Interviewer: The target is the extracellular small neutral protease from Actinomycetes.

Target sequence: MVQSVAKRQAAQPNLKSVTVYYNASQAPSFRSQISSAASIWNSSVSNVKLQATSGSADFAYYEGNDSRGSYASTNGHGSGYIFLDYAQNQQYDSIRVAAHETGHVLGLPDHYSGPCSELMSGGGPGPSCTNRYPNATERSRVNQLWANGLAQAVAKLAQAR

Starting binder sequence: VDDYPWSFSFDLFSEEMNRSLTENINKALKQIKEGKTIEEIDFSDMEDWEIEQFKDFYEFIKQ

Predicted starting complex, target first:
């Protein structure tokens, strides 16, 4: 049984950020886009870091055909899977699609009515939108969502001394 | 306390469709957590495509 990301955070109170591992081996057509999406998130937020692994992972990317488009199935805190639809990724900016789905794994909800400057507006602004980065609000929200376990663990450690 | 809730977010669905699917998936997942087998689940509130999505999801999470 793989320990949840939250339990790993509590077990490692001295870490300044938590690492969430992903496996992209089942989405080989999108290796570069997935790597770019991970790099975008790693450069945009500080309290969580995404790291590729070929072994046991917290979440995984898959690829294929689905008329409903790409999607994420996730607990919003590092676990789950992402499905990357071939047709959507050819019509929309594929790195933006991958980064958007990864944002769900990090805890962000959809905001389809949002502008292109919001990563979590996804396909709502249309296929001409090529923004690949979370905006300031989205970055702040992810940092907030991932800081509580670390901040709580740090406070607990300081209290014990 | 409780595990983080699961959600589904299909890019080409409306927000309402994704919310409805998410609610129905979690309703079925609750039955699994209560000890039902996949064959015992009450799918009466779900359309055929939702049932198929749940079965794909279930195959993933039981790994």
């Amino acid at each position: 049984m793989v320990q949840s990301v939250a339990k790993r955070q509590a077990a490692q109170p001295n870490l300044k950020s938590v690492t969430v591992y992903y496996n992209a081996s089942q989405a080989p057509s999108f290796r570069s886009q997935i790597s770019s999406a991970a790099s975008i998130w790693n450069s945009s937020v500080s309290n969580v870091k995404l790291q590729a692994t070929s072994g046991s992972a917290d979440f995984a990317y898959y690829e294929g055909n689905d008329s409903r488009g790409s999607y994420a199935s996730t607990n919003g805190h590092g676990s789950g899977y992402i499905f990357l639809d071939y047709a959507q990724n050819q019509q929309y900016d594929s790195i933006r699609v991958a980064a958007h789905e990864t944002g769900h794994v990090l805890g962000l909800p959809d905001h389809y009515s949002g502008p292109c400057s919001e990563l979590m507006s996804g396909g709502g602004p249309g296929p001409s939108c090529t923004n690949r980065y979370p905006n300031a609000t989205e970055r702040s929200r992810v940092n907030q969502l991932w800081a509580n376990g670390l901040a709580q663990a740090v406070a607990k450690l300081a209290q014990a001394r | 306390v409780d595990d983080y809730p699961w959600s589904f977010s299909f890019d080409l669905f409306s927000e309402e469709m994704n919310r409805s699917l998410t609610e129905n998936i979690n309703k079925a997942l609750k039955q699994i957590k209560e000890g039902k087998t996949i064959e015992e689940i009450d799918f009466s509130d779900m359309e055929d495509w939702e049932i198929e999505q749940f079965k794909d999801f279930y195959e993933f999470i039981k790994q």

Designer: All the structures and binding effects here come from computation, not measurement.

Interviewer: What does Phe57Leu do in the binder?

Designer: It comes out behind in the prediction. Phe57, in the binder's second helix, only grazes target Ser73 and Tyr81, yet with leucine the binder cannot be placed reliably. Such light contacts don't explain the drop.

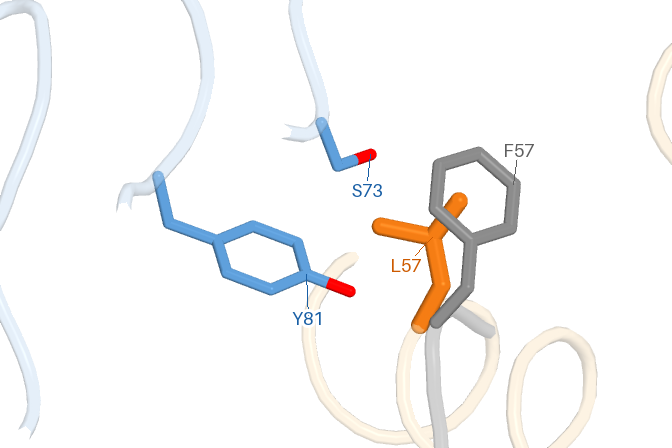
Phe57Leu overlaid on the parent pose near target Ser73 and Tyr81, with the old side chain gray, the new one orange and target residues blue. Only one of the repeated predictions is pictured each time, with dashes for its possible hydrogen bonds; the text counts only contacts that most of the models share.

Interviewer: How about Pro5Tyr with Phe8Pro?

Designer: The pair scores below the parent sequence, with no dependable pose. In the parent, loop residue Pro5 brushes target Thr74 and Asn75, and Phe8 rests on target Ser73. Position 8 lies in a binder strand that pairs with the target's backbone. Proline could distort that strand, though either change may be responsible.

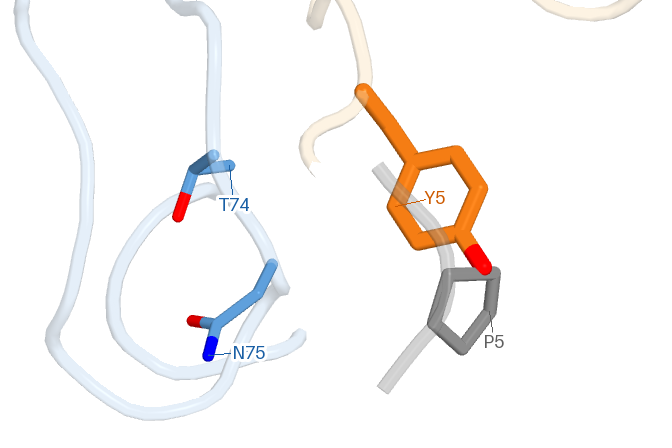
Pro5Tyr overlaid on the parent pose beside target Thr74 and Asn75.

Interviewer: And Phe60Val?

Designer: It falls behind. From the binder's second helix, Phe60 lies against target Gly80 and Tyr81. With valine the placement becomes uncertain, perhaps because a short, branched side chain cannot cover that surface as a ring does.

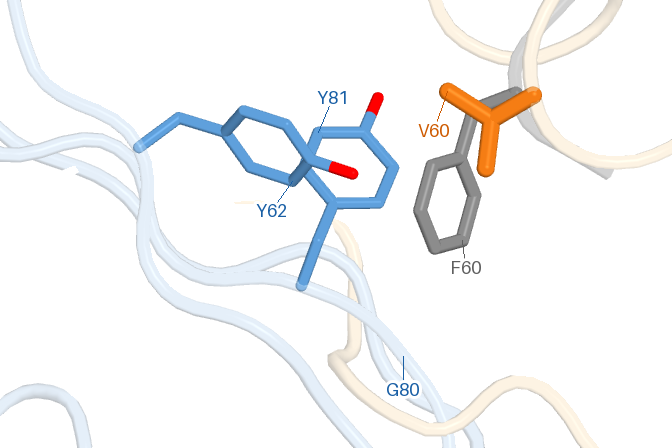
Phe60Val overlaid on the parent pose near target Tyr62, Gly80 and Tyr81.

Interviewer: What happens with Phe10Asp?

Designer: The prediction puts it below the parent sequence. Binder Phe10, in the strand, sits against target Arg68 and Tyr71, while its backbone hydrogen-bonds to target Tyr112. Aspartate might seem a match for arginine, but no convincing complex emerges, suggesting this site prefers a broad nonpolar face.

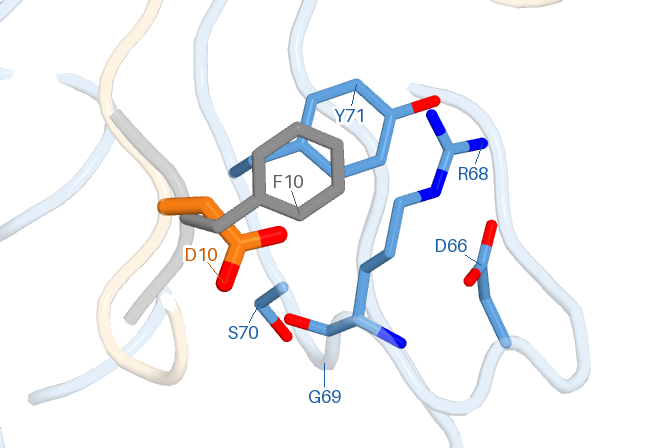
Phe10Asp with target Asp66, Arg68 and Tyr71.

Interviewer: What about Leu12Ile together with Phe60Ser?

Designer: That variant comes out behind, its position unresolved. Binder Leu12, in the loop after the strand, touches target Arg68 and Gly69 and shares a backbone hydrogen bond with that arginine. Losing the ring at binder position 60 is a plausible cause, given Phe60Val, but isoleucine may contribute too.

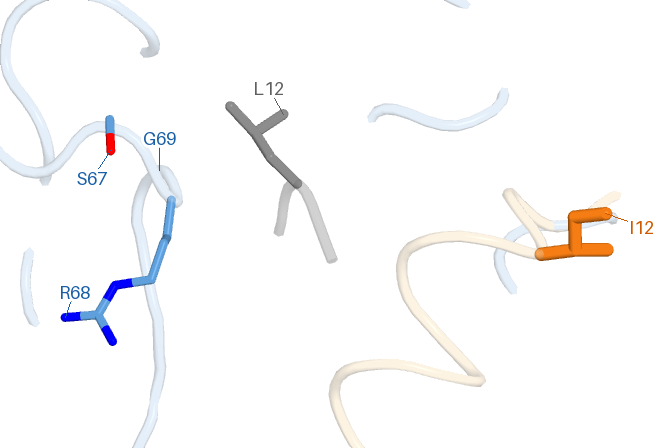
Leu12Ile overlaid on the parent pose beside target Ser67, Arg68 and Gly69.

Interviewer: How does Tyr4Phe fare?

Designer: It scores about level, so the parent sequence stays. Either ring in this binder loop touches target Asn75 and His77, while another contact shifts from target Ala6 to Val2. Hydrogen bonds from binder Phe10 and Asn18 to target Tyr112 also disappear. The hydroxyl at position 4 seems dispensable.

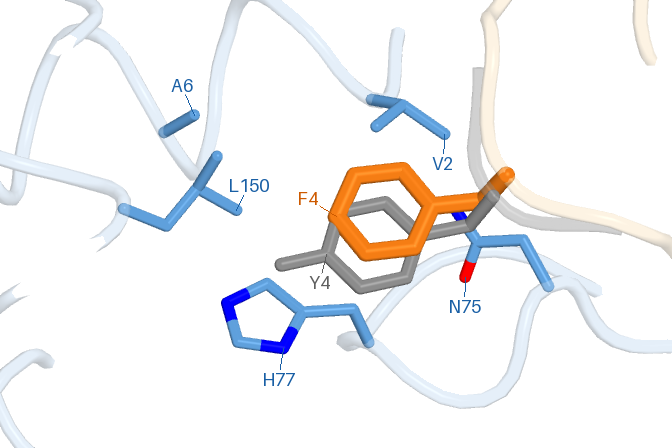
Tyr4Phe among target Val2, Ala6, Asn75 and His77.

Interviewer: And Asp11Trp?

Designer: It scores below the parent sequence. Binder Asp11, just past the strand, makes a backbone hydrogen bond with target Ser70 and a further hydrogen bond to target Gln88, although it sits near the target's negatively charged Glu101. Tryptophan removes that like charge but leaves the pose uncertain, possibly because the site suits something small and polar.

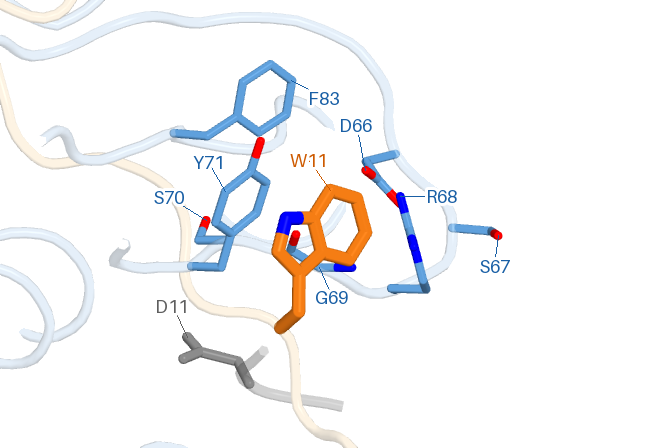
Asp11Trp overlaid on the parent pose near target Arg68, Gly69, Ser70 and Tyr71.

Interviewer: What if Ser9Ala accompanies Asp11Leu?

Designer: Together they come out behind, without a reliable placement. In the parent, strand residue Ser9 pairs its backbone with target Ala72 and touches target His104. Both changes remove polar groups, which may matter here, but their effects cannot be separated.

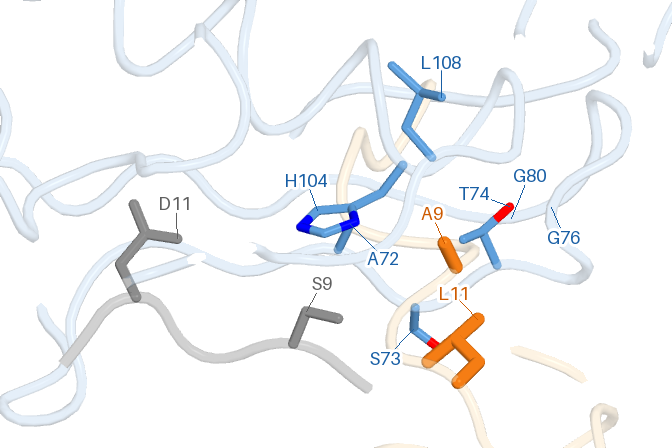
Asp11Leu and Ser9Ala overlaid on the parent pose, with target Ala72, Ser73, Thr74 and His104.

Interviewer: Where does Glu15Lys land?

Designer: Below the parent sequence. Glu15, in the binder's first helix, leans on target Tyr112, and the lysine variant has no well-defined pose. The charge reversal may be unfavorable, though that contact doesn't show why.

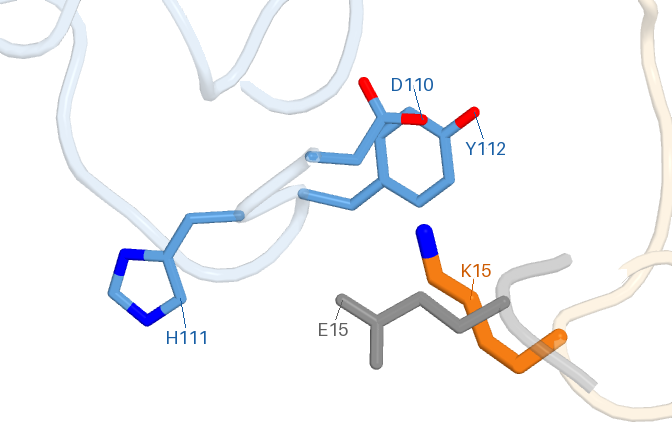
Glu15Lys overlaid on the parent pose near target Asp110, His111 and Tyr112.

Interviewer: What does Phe8Ile do?

Designer: It comes out ahead in the prediction and becomes the parent sequence. Isoleucine rests on target Ser73, just as phenylalanine does. Elsewhere, the backbone of binder Phe57 gains a hydrogen bond to target Tyr81, while binder Gln53 loses one to target Arg68. Isoleucine branches close to the backbone and tends to favor strands, which may explain more than the contacts do.

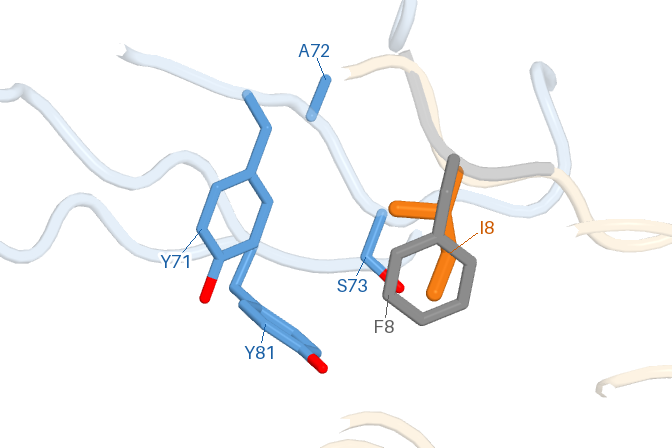
Phe8Ile with target Tyr71, Ala72, Ser73 and Tyr81.

Interviewer: How about Phe10Val with Phe13Asp?

Designer: This variant scores far below the parent sequence and cannot be positioned with confidence. Binder Phe10 and the loop residue Phe13 both lie against target Arg68, and Phe10 also meets target Tyr71. Removing both rings probably strips away that packing, though each one's share is unknown.

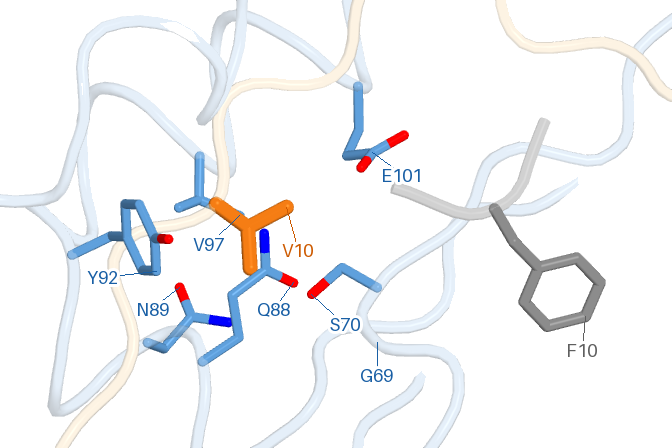
Phe10Val overlaid on the parent pose, with target Gly69, Ser70, Gln88 and Tyr92.

Interviewer: And Tyr4Leu?

Designer: It roughly ties and is not carried forward. Leucine keeps the contacts with target Asn75 and His77 and adds target Val154, while binder Trp6 picks up target Ser79. Position 4 apparently doesn't require an aromatic ring.

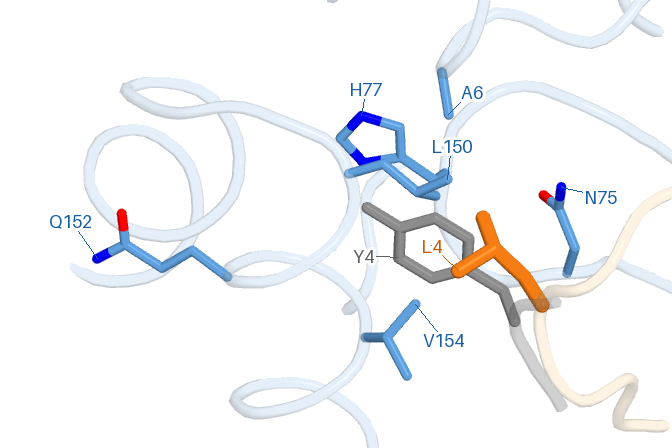
Tyr4Leu near target Asn75, His77 and Val154.

Interviewer: What comes of Ser7Tyr with Phe57Leu?

Designer: The pair comes out far ahead, and both changes enter the parent sequence. In the binder's strand, Tyr7 keeps serine's backbone pairing with target Thr74. It now also lies against target Thr74 and His104 and hydrogen-bonds to both the backbone and side chain of target Asp110. Binder Ser9 trades its contact with that histidine for a hydrogen bond to the same aspartate.

Binder Leu57 simply retains the backbone hydrogen bond to target Tyr81. Since Phe57Leu alone falls behind, tyrosine is the likelier source of the gain, but that comparison involves a different parent, and no variant isolates Ser7Tyr.

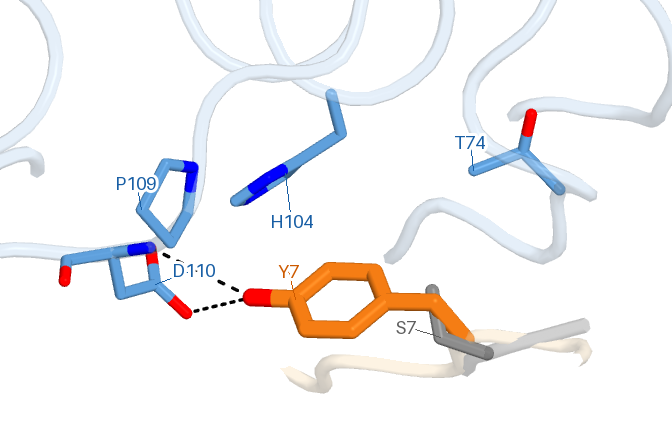
Ser7Tyr with target Thr74, His104, Pro109 and Asp110.

Interviewer: What about Trp6Asn?

Designer: It drops far behind. Binder Trp6, just before the strand, spreads across target Ser73, Thr74, Asn75 and Gly80 and hydrogen-bonds to that serine. Asparagine can form hydrogen bonds too, but it yields no trustworthy pose, presumably because it lacks the broad ring surface.

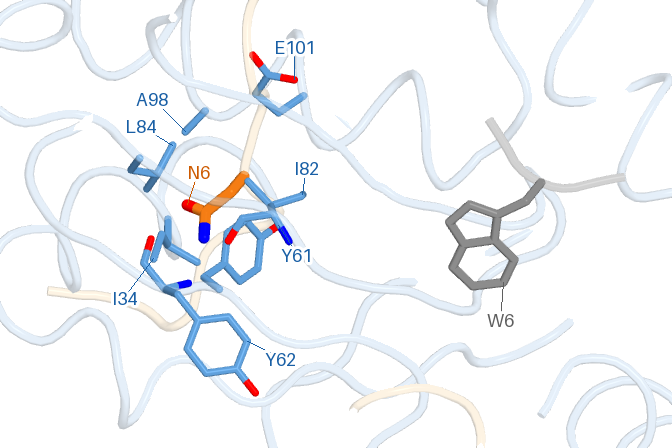
Trp6Asn overlaid on the parent pose, with target Tyr61, Tyr62, Ile82 and Leu84.

Interviewer: How does Leu12Phe compare?

Designer: It scores above the parent sequence and is kept. Phenylalanine preserves leucine's backbone hydrogen bond to target Arg68 and its contacts with target Arg68 and Gly69, and extends to target Gln88 and Tyr92. The larger side chain seems to fill space that leucine leaves open.

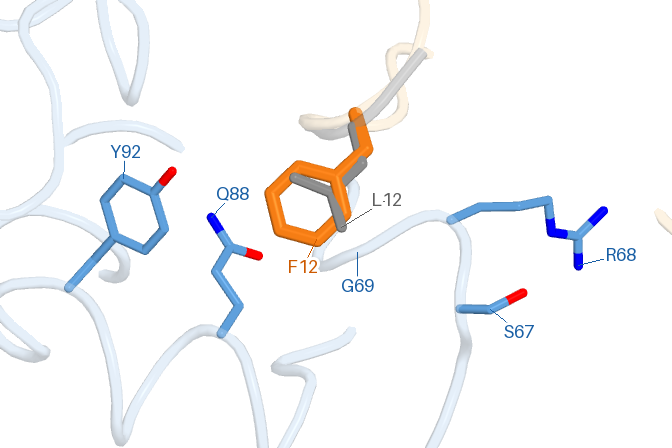
Leu12Phe among target Arg68, Gly69, Gln88 and Tyr92.

Interviewer: And Phe12Glu?

Designer: That lands far below the parent sequence, with the binder's placement in doubt. A flexible, charged side chain probably cannot replace the ring's packing between target Arg68 and Tyr92, even with a positive charge nearby.

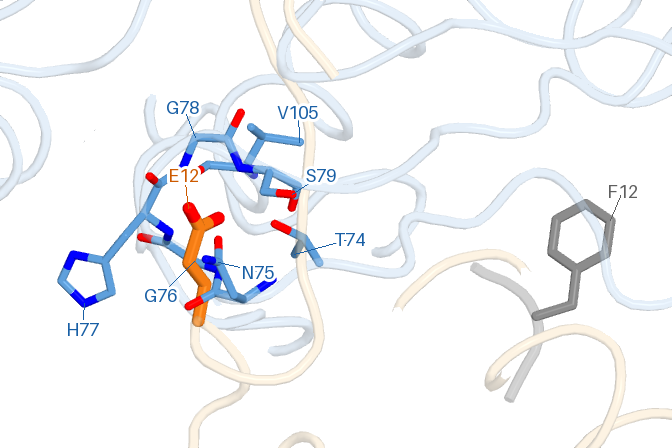
Phe12Glu overlaid on the parent pose, with target Thr74, Asn75, His77 and Ser79.

Interviewer: What happens with Ile8Ser?

Designer: The prediction puts it far behind. Where isoleucine sits against target Ser73, serine only skims target Ala72 and Ser73. It likely gives up both nonpolar packing and some of the preference for a strand shape.

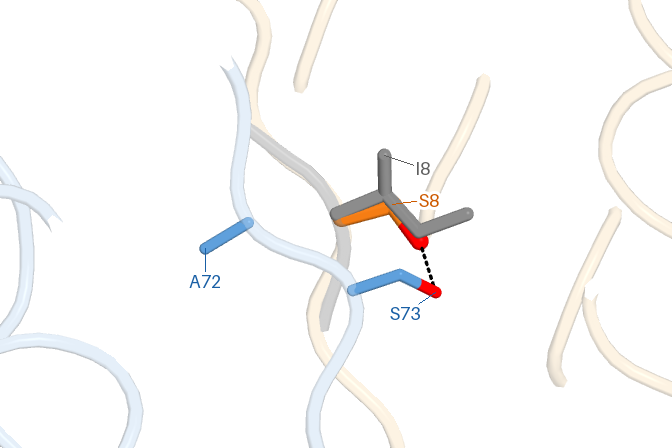
Ile8Ser beside target Ala72 and Ser73.

Interviewer: How about Asp11Pro with Asp56Pro?

Designer: They score far below the parent sequence. Binder Pro11 loses aspartate's hydrogen bonds to target Ser70 and Gln88. The backbone bonds from binder Ser9 to target Ala72 and from binder Phe12 to target Arg68 also vanish, as does Phe12's contact with target Gln88. Binder Tyr4 and Ile8 gain contacts with target Asn75 and Tyr71, respectively, apparently too little to compensate.

Binder position 56 is marginal to the interface with either residue, but proline there could bend the second helix. Proline has no backbone hydrogen to donate, so either change could do harm.

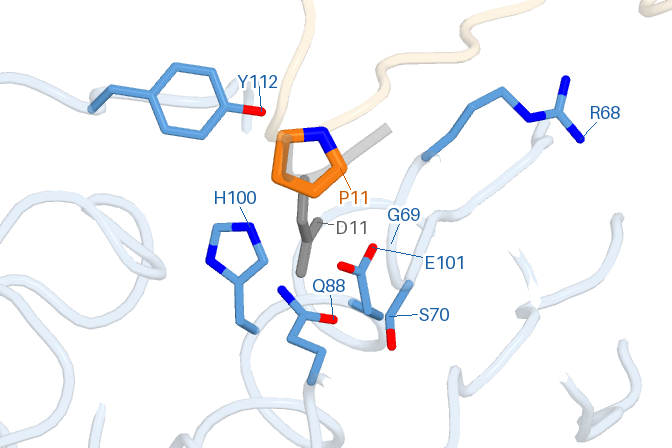
Asp11Pro with target Arg68, Ser70, Gln88 and Glu101.

Interviewer: Which design is best overall?

Designer: The one carrying Ser7Tyr, Phe8Ile, Leu12Phe and Phe57Leu. It comes out far ahead of the start, with a confidently predicted interface.

Final binder sequence: VDDYPWYISFDFFSEEMNRSLTENINKALKQIKEGKTIEEIDFSDMEDWEIEQFKDLYEFIKQ

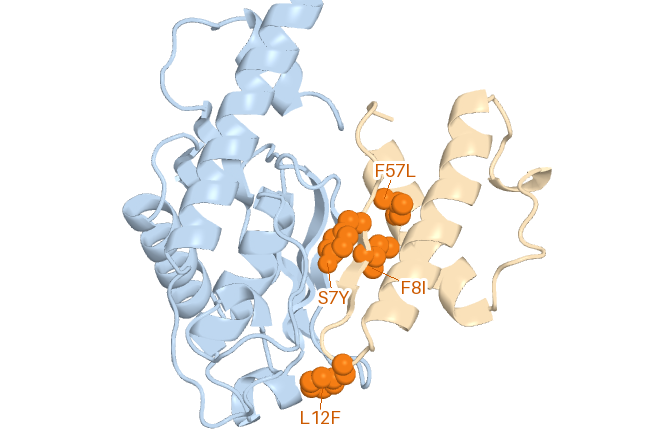
The whole final complex, with the target pale blue, the binder pale orange and the side chains that differ from the start as orange spheres.

Interviewer: So what does this target want from a binder?

Designer: The predictions favor a strand and adjoining loop, binder positions 7 to 12, paired with the backbone of target Thr74, Ala72, Ser70 and Arg68. Along that stretch, they favor isoleucine at 8, phenylalanine at 12 reaching target Gln88 and Tyr92, and probably tyrosine at 7 reaching target His104 and Asp110. Aspartate at 11 beats the alternatives tried, and serine at 9 looks worth keeping, on thinner evidence.

They also favor retaining the binder's rings at Trp6, Phe10 and Phe60, possibly at Phe13, and glutamate over lysine at 15. Position 4 accepts tyrosine, phenylalanine or leucine, while leucine at 57 shows no benefit by itself. The changes to avoid, by these predictions, are swapping the main nonpolar contacts for small or charged side chains, putting bulky nonpolar residues at 11, and probably adding proline in or beside the pairing strand.